# A minibinder against bacterial peptide deformylase

Target, bacterial peptide deformylase: MAVFPIRTFPDPVLRMPARAVAVVDDEVRRLIDDMIETMYAAPGVGLAAPQIGVGLRVVVFDAGEGAQALVNPVLEDSNGSWVYEEGCLSVPEHYWGIKRASFARASGLDRQGRAVVFAGEELLGRVLQHEIDHIEGVLLLSRLPRRTRREALRELREEALQAQGPR

Starting minibinder, 89 residues: LRKAEDEEFTEEEFEIWQKEAIKAEIEAEDFLMNQEKKDPIITKESIKAFLDKIAEAADKHDLDVEDVAAFQLMFLVYQLVKQAERLSQ

In silico complex, binder last:
């Protein structure tokens, strides 16, 4: 098992829709194990494969019941509304109040390739929506209110330019 | 200058705006990512072509150009940093 560097915005891998997994084999299971270890080391409550540079539809999360994985996840249903102070490992040190559905249901395959469903409210519903966005190439920056998004992107651009600094 | 913080979309308007903004962002980024070269050379001409694509995507999706451009400026910064790293080797 390995801990991988987390890719940060604006790394292109984060914005490209991920490809479906054809079969859940030992390579995919190793990826899941590496993703879970990376998620806990960061730390985070969810991680999508693009965040470690892998363009596959694989997500992992721990919303309080231990680590789980979803392969080829699909958001089947969502309802309600909830604003939550949401952060992302790929946009470090920034948090925003983001409105999403309060309940979400997602289906996919588990690490054995068997059909599985996760559904819930609060953190579980939030993390499912957040991680499925990642495999669609959508960052939480795209979920911000219009004015907040412009300000956030300006700040991130300024931070990126200052990190280069005079040399 | 308007006080933008006093103007909010209805939930329906925001959902529509958000969906179109995400599409436009991805389309503009896909243009950059589908260049034949993995390590493009950023020039004055390529920057102009990139800005023209941002305007095209914003117009196609009935968006203000600055809503699309904010994301795309970050991709330009990313590419310039990568180019500088390659040239410094």
């Amino acid at each position: 098992m390995a801990v991988f560097p987390i890719r940060t915005f604006p790394d292109p891998v984060l914005r490209m829709p991920a490809r479906a997994v054809a079969v859940v084999d030992d390579e995919v299971r190793r990826l899941i194990d590496d993703m879970i270890e990376t998620m806990y080391a960061a730390p985070g409550v969810g991680l999508a494969a693009p965040q470690i540079g892998v363009g596959l539809r694989v997500v992992v999360f721990d919303a309080g019941e231990g680590a789980q994985a979803l392969v080829n996840p699909v958001l089947e249903d969502s309802n309600g509304s909830w604003v939550y102070e949401e952060g992302c490992l790929s946009v470090p040190e920034h948090y925003w109040g983001i409105k999403r559905a309060s309940f979400a249901r997602a289906s996919g395959l588990d690490r054995q390739g068997r059909a599985v469903v996760f559904a819930g409210e609060e953190l579980l519903g939030r993390v499912l929506q957040h991680e499925i966005d990642h495999i669609e190439g959508v960052l939480l920056l795209s979920r911000l209110p219009r004015r907040t998004r412009r300000e956030a992107l300006r700040e991130l651009r300024e931070e990126a330019l200052q990190a280069q600094g005079p040399r | 200058l308007r006080k933008a913080e006093d103007e909010e979309f209805t939930e329906e308007e925001f959902e529509i705006w958000q969906k179109e903004a995400i599409k436009a962002e991805i389309e503009a980024e896909d243009f950059l990512m589908n260049q034949e070269k993995k390590d493009p050379i950023i020039t004055k001409e390529s920057i102009k072509a990139f800005l023209d694509k941002i305007a095209e995507a914003a117009d196609k999706h009935d968006l203000d150009v600055e809503d699309v451009a904010a994301f795309q400026l970050m991709f330009l910064v990313y590419q310039l940093v990568k180019q500088a790293e390659r040239l410094s080797q």

The site on the target was rich in arginine, with R15 alongside R143, R146, R149 and R150. Target F9, P10, P12, L153 and L156 offered nonpolar surface, as did a loop carrying L144 and P145. The binder met the site mainly through its second and fourth helices.

All structures and binding effects described here were predicted by computation, and none was measured. Swaps always refer to the binder, and each mutant was made from, and compared with, the best design so far.

## The two contact helices

The mutant E5->Q/E11->A/E66->Y/Y78->M ranked worse than the starting design. Binder E11 and E66 had formed salt bridges with target K99 and R150, and binder Y78 had rested on target P10, D11 and P12. The mutant could not be placed reliably, and no single swap could be blamed.

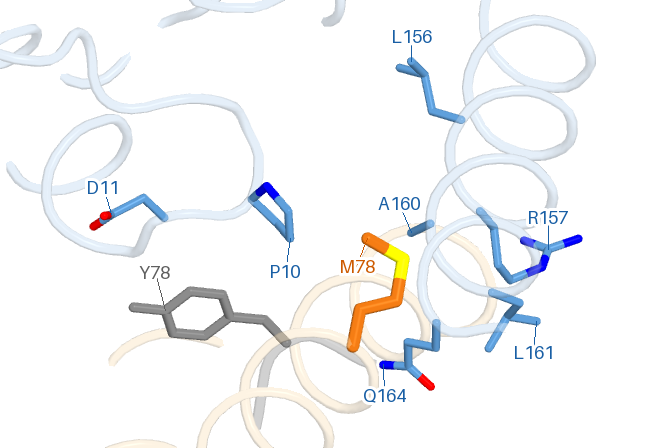
Y78->M laid onto the earlier pose near target P10 and D11, with the old side chain gray, the new one orange and target residues blue. The close-ups each come from a single predicted structure, whose polar contacts are dashed; only those that persist from model to model count as bonds in the text.

F14->Y/F71->E left computed binding about the same. Binder F71, on the fourth helix, had lain among target F9, R15, L141, S142, R149 and L153; glutamate covered less of this surface but paired with both arginines. Binder Y14 hydrogen-bonded to the target L144 backbone, while binder E29 lost its salt bridge to target R15. Gains and losses may have balanced, and neither swap was kept.

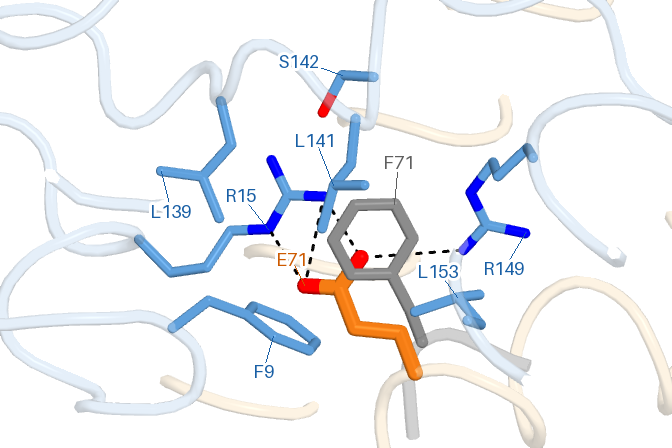
F71->E among target F9, R15, R149 and L153.

Predicted binding was weaker for W17->F/F75->E. Binder W17 had leaned against target R146 and R149, and binder F75 against target P12 and R15. Shrinking one aromatic side chain and replacing the other with a charge plausibly cost packing, though no dependable structure emerged to show it.

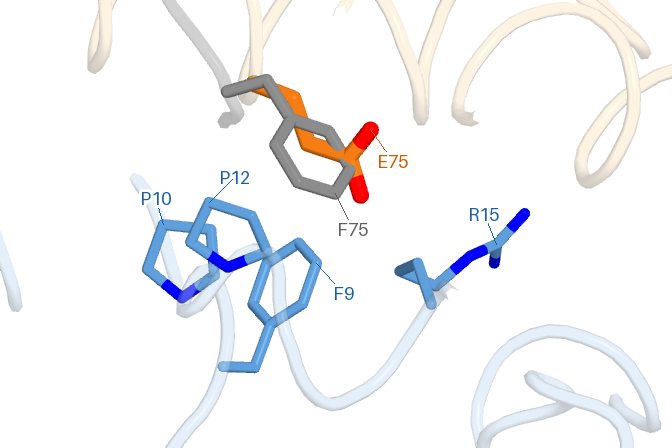
F75->E beside target F9, P10, P12 and R15.

## Around target R15 and R149

Q18->R/F71->M ranked level with the starting design and was set aside. Binder R18 lost the glutamine's hydrogen bonds to target R143 and brought like charges together, while binder M71 retained contact with target F9, L141 and L153. The contacts did not explain why these changes were tolerated.

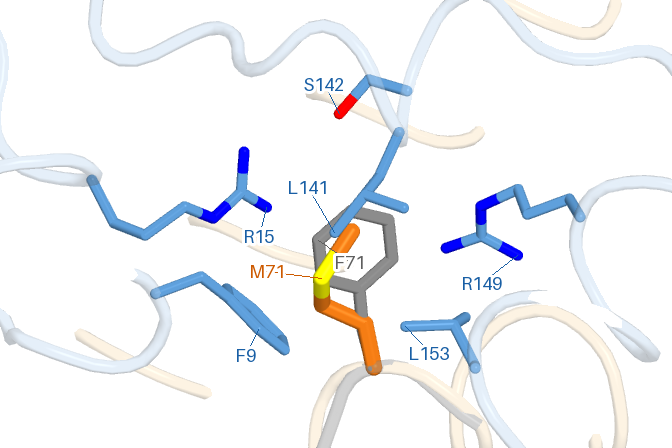
F71->M among target F9, L141 and L153.

The calculation disfavored F71->D/L73->W. Binder L73 had only grazed target R157, whereas F71 had made broad contact. With the mutant's placement uncertain, either the short aspartate or the bulky tryptophan could have been responsible.

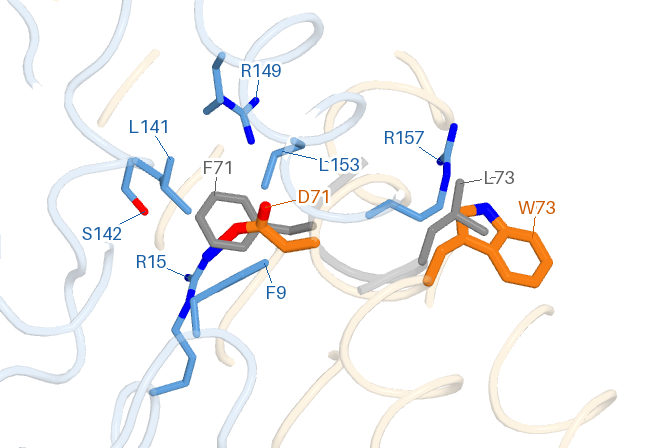
F71->D/L73->W near target R15, R149 and R157.

E5->Q/V77->Q made no appreciable difference to predicted binding, so the starting design stayed. Binder position 5 had no lasting contact in either form, and Q77 lay against target L161 as valine had, suggesting that a polar side chain was acceptable there.

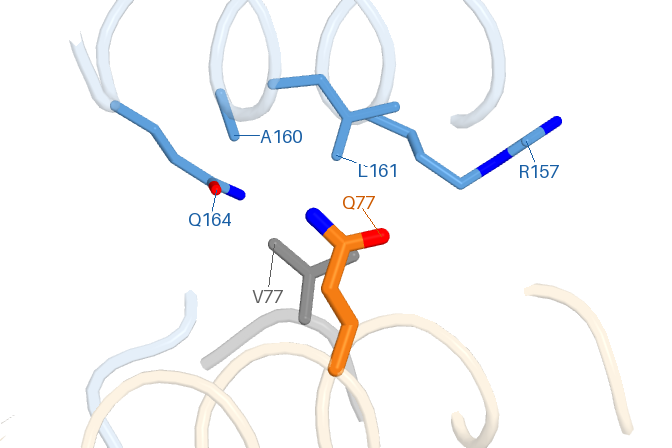
V77->Q near target R157, L161 and Q164.

R2->Q/F71->E ranked far better and became the best design so far. Binder E71 formed salt bridges with target R15 and R149 while still touching target F9 and L153; binder position 2 had no stable contact before or after. An acid between two arginines offered a natural explanation, yet the same swap had brought no gain alongside F14->Y. That tyrosine may have offset a benefit, or removing binder R2 may have eased repulsion from the positive site.

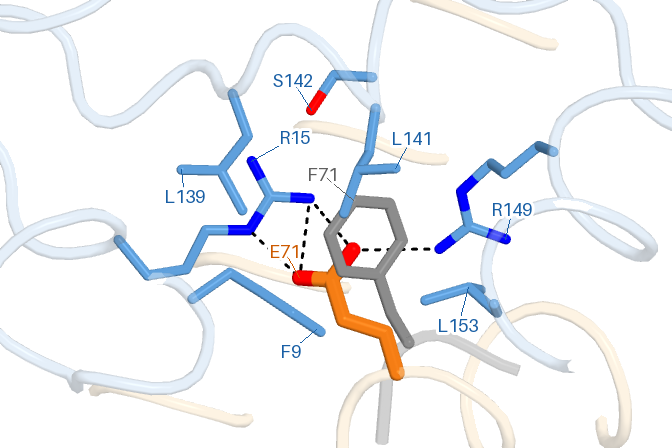
F71->E with target R15, R149, F9 and L153.

Computed binding went down sharply with A4->K/W17->F. Binder A4 had brushed target P145, and W17 had covered part of target R146. No reliable pose was found. Both mutants containing W17->F had now lost ground, which suggested a role for the larger ring, although the added positive charge could also have hurt.

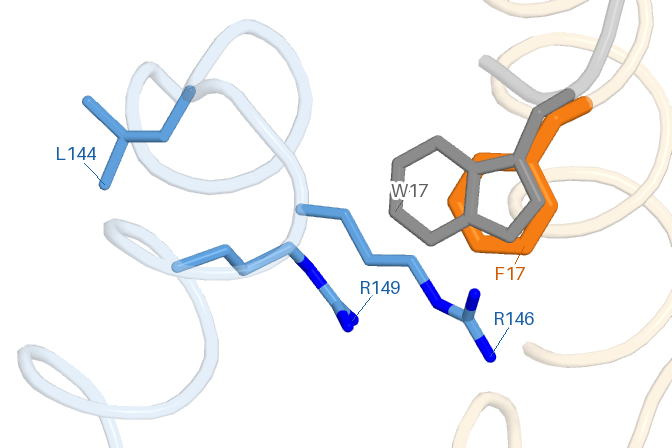
W17->F beside target L144, R146 and R149.

E5->D/E71->R was predicted to bind far worse. Binder E5 had made only glancing contact with target P145, but the second swap reversed the charge that had paired with target R15 and R149. Repulsion was the likely cause, though the complex could not be modelled with confidence.

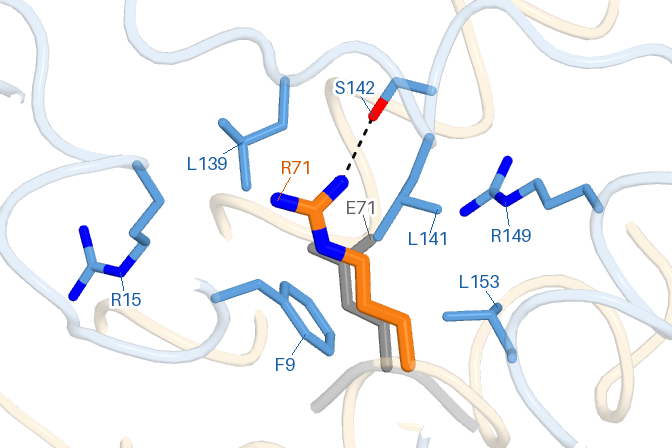
E71->R among target F9, R15 and R149.

Q18->Y/E71->T was strongly disfavored by the calculation. Binder Q18 had hydrogen-bonded to target R143 and the S142 backbone, and threonine lacked the charge and reach behind the salt bridges of binder E71. The pose was unresolved, and either swap might have contributed.

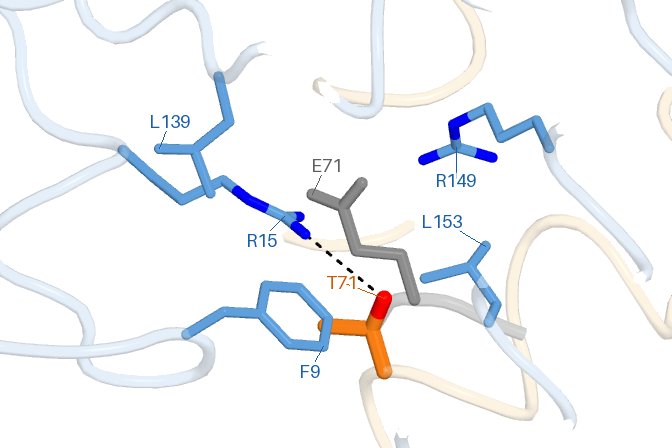
E71->T near target R15, R149 and L153.

## The second helix and neighboring nonpolar surfaces

With E5->D/A21->L, computed binding went up, and both swaps were carried forward. Binder A21 had made no persistent contact, whereas leucine reached target R149, whose long side chain offers packing surface as well as charge. Binder D5 lost the faint contact with target P145. The leucine was therefore the likelier contributor, though it was not tested alone.

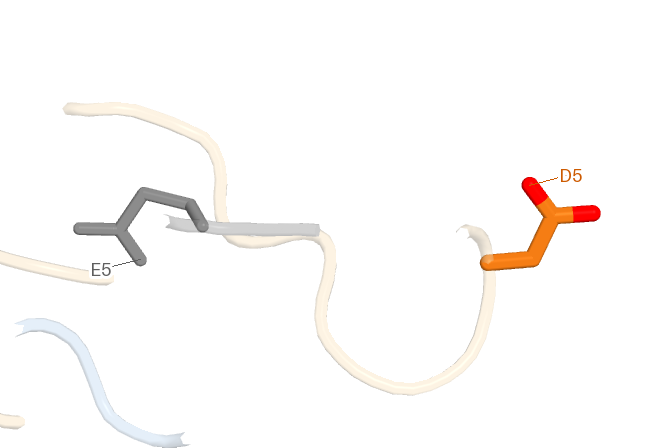
E5->D with the old binder laid onto the new pose and no target residue close enough to draw.

F14->A/M74->L ranked far worse. Alanine gave up the contacts of binder F14 with target L144 and P145. At binder position 74, leucine kept target F9 and R157 but lost P10 and L156, which the longer, unbranched methionine had reached. Thinner packing in both places probably accounted for the drop.

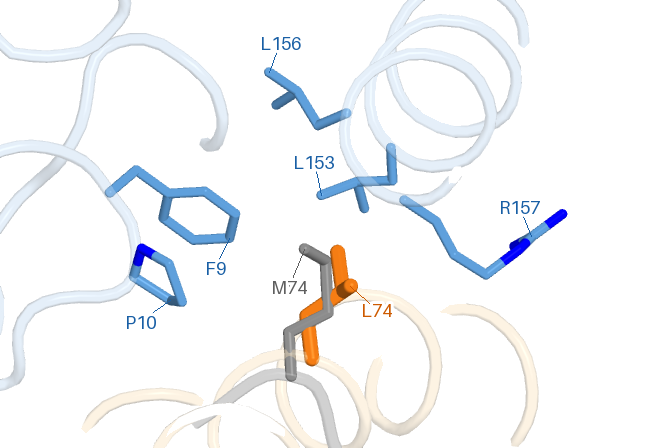
M74->L among target F9, P10, L156 and R157.

Predicted binding weakened with F9->Q/M33->V. The binder's own F9 had rested against target R146, which glutamine scarcely reached. Binder M33 had spanned target P12 and M16, while the shorter valine met only M16. Again, each swap removed some packing.

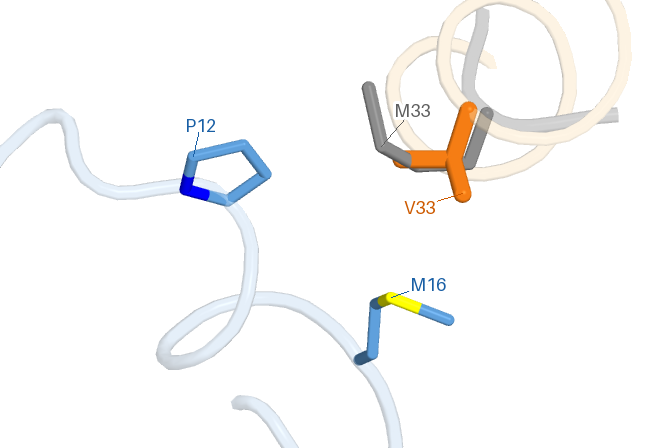
M33->V beside target P12 and M16.

## The target surface from F9 to M16

The mutant F14->E/I26->K/F75->Y/Y78->F was predicted to bind worse. Binder E14 and K26 exchanged packing against target L144 and P17 for hydrogen bonds to the backbone of target R146 and E136. Binder Y75 gained a hydrogen bond to target R15, while binder F78 lacked the hydroxyl that had bonded to target D11. The new polar contacts apparently did not repay the losses.

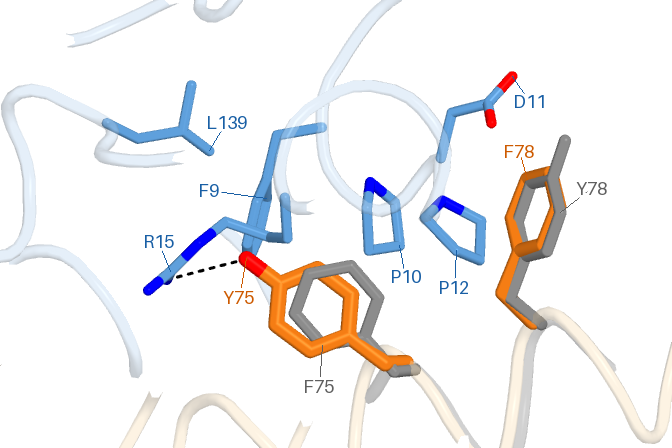
F75->Y/Y78->F near target P10, D11, P12 and R15.

The calculation favored E29->N/D64->N/F75->I/V77->Q, which became the best design so far. Binder N29 added a hydrogen bond to the target P12 backbone. Binder I75 covered less than phenylalanine had but retained target P10 and P12, and binder Q79 and D6 gained contact with target P12 and R147, respectively. Binder N64 gave up a salt bridge to target R146, and binder Q77 only skimmed the target. A closer fit around target P12 may have helped, but no swap was isolated.

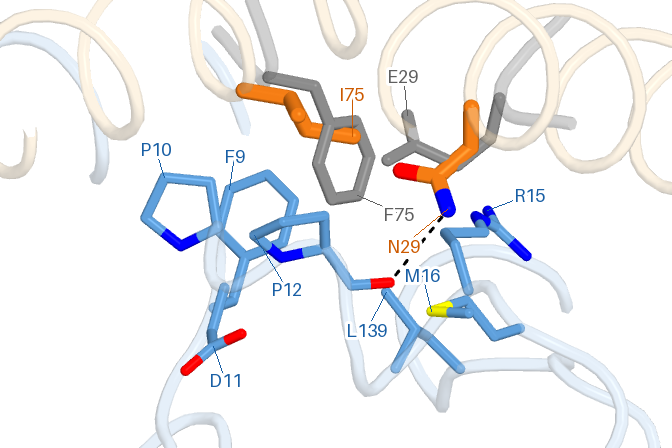
F75->I/E29->N around target P10, P12 and R15.

Computed binding went down for M74->Y/V81->N. Binder Y74 kept the methionine's partners and hydrogen-bonded to the target L156 backbone, while position 81 remained marginal. Elsewhere, binder E71 lost its salt bridge to target R149, and binder Q18 and Y78 lost hydrogen bonds to target S142 and D11. The larger ring may have shifted the interface.

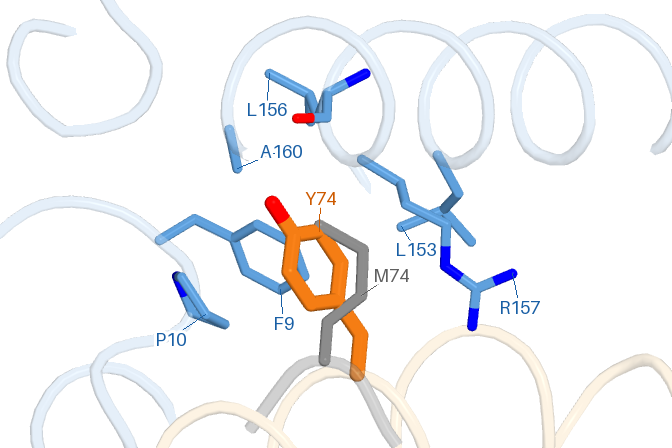
M74->Y among target F9, P10, L156 and R157.

L21->M/N29->Y ranked worse. Binder M21 made only slight contact with target R149, where leucine had sat closely. Binder Y29 reached target M16 but forfeited the hydrogen bond to target P12, and binder I75 came away from target P10 and P12. These losses seemed to outweigh a new salt bridge between binder D67 and target R150.

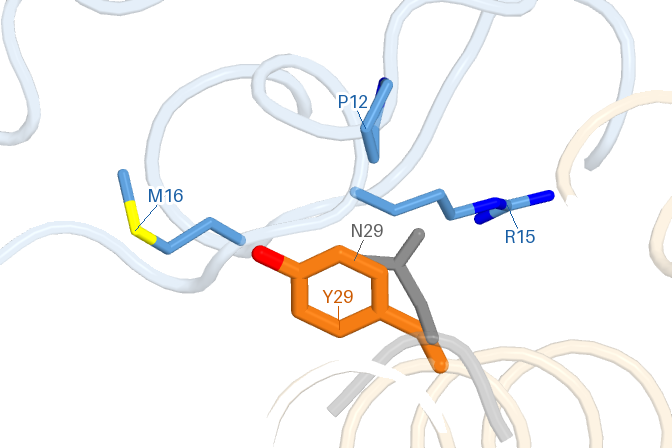
N29->Y beside target P12, R15 and M16.

Predicted binding was far weaker for F14->M/E71->D/I75->K/Q77->K. The swaps removed the ring that had met target L144 and P145, shortened the acid between target R15 and R149, and added positive charges, one where isoleucine had touched target P10 and P12. Without a trustworthy pose, these remained possible causes only.

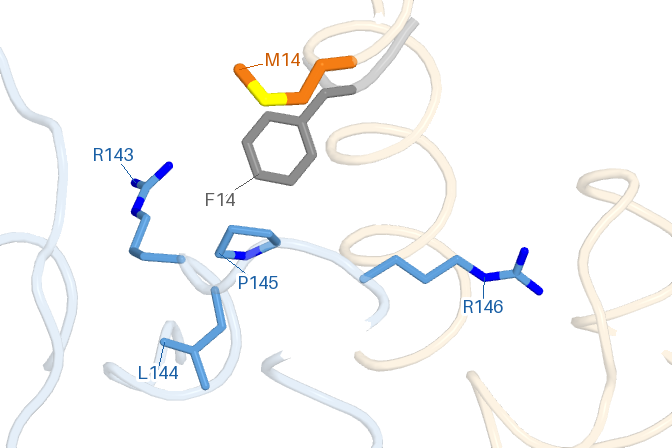
F14->M laid onto the earlier pose near target L144, P145 and R146.

## The interface as a whole

The best design overall combined R2->Q/F71->E, E5->D/A21->L and E29->N/D64->N/F75->I/V77->Q. It ranked far better than the start, and its interface was modelled with confidence.

Its sequence: LQKADDEEFTEEEFEIWQKELIKAEIEANDFLMNQEKKDPIITKESIKAFLDKIAEAADKHDLNVEDVAAEQLMILQYQLVKQAERLSQ

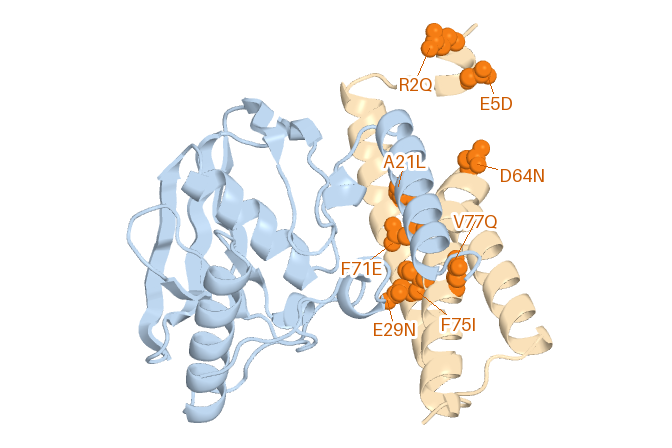
The final complex, with the target pale blue, the binder pale orange and side chains that differ from the start as orange spheres.

The predictions favored a binder that met the target's arginines with both charge and packing. In the best design, glutamate at binder position 71 bridged target R15 and R149, supported by binder E25 and D67 at target R149 and R146. Binder F9 and W17 laid aromatic rings against target R146, and binder L21 rested on target R149.

On the nonpolar surfaces, the favored binder had phenylalanine at 14, a flexible methionine at 74, and hydrophobic side chains at 33 and 75. Its Q18, N29 and Y78 supplied hydrogen bonds. Because swaps always came in groups, these preferences were inferences. The calculation tended to disfavor mutants with a short polar or positive residue at 71, added lysines, smaller side chains at 14 or 17, or tyrosine at 29 or 74, and new hydrogen bonds did not reliably make up for lost packing.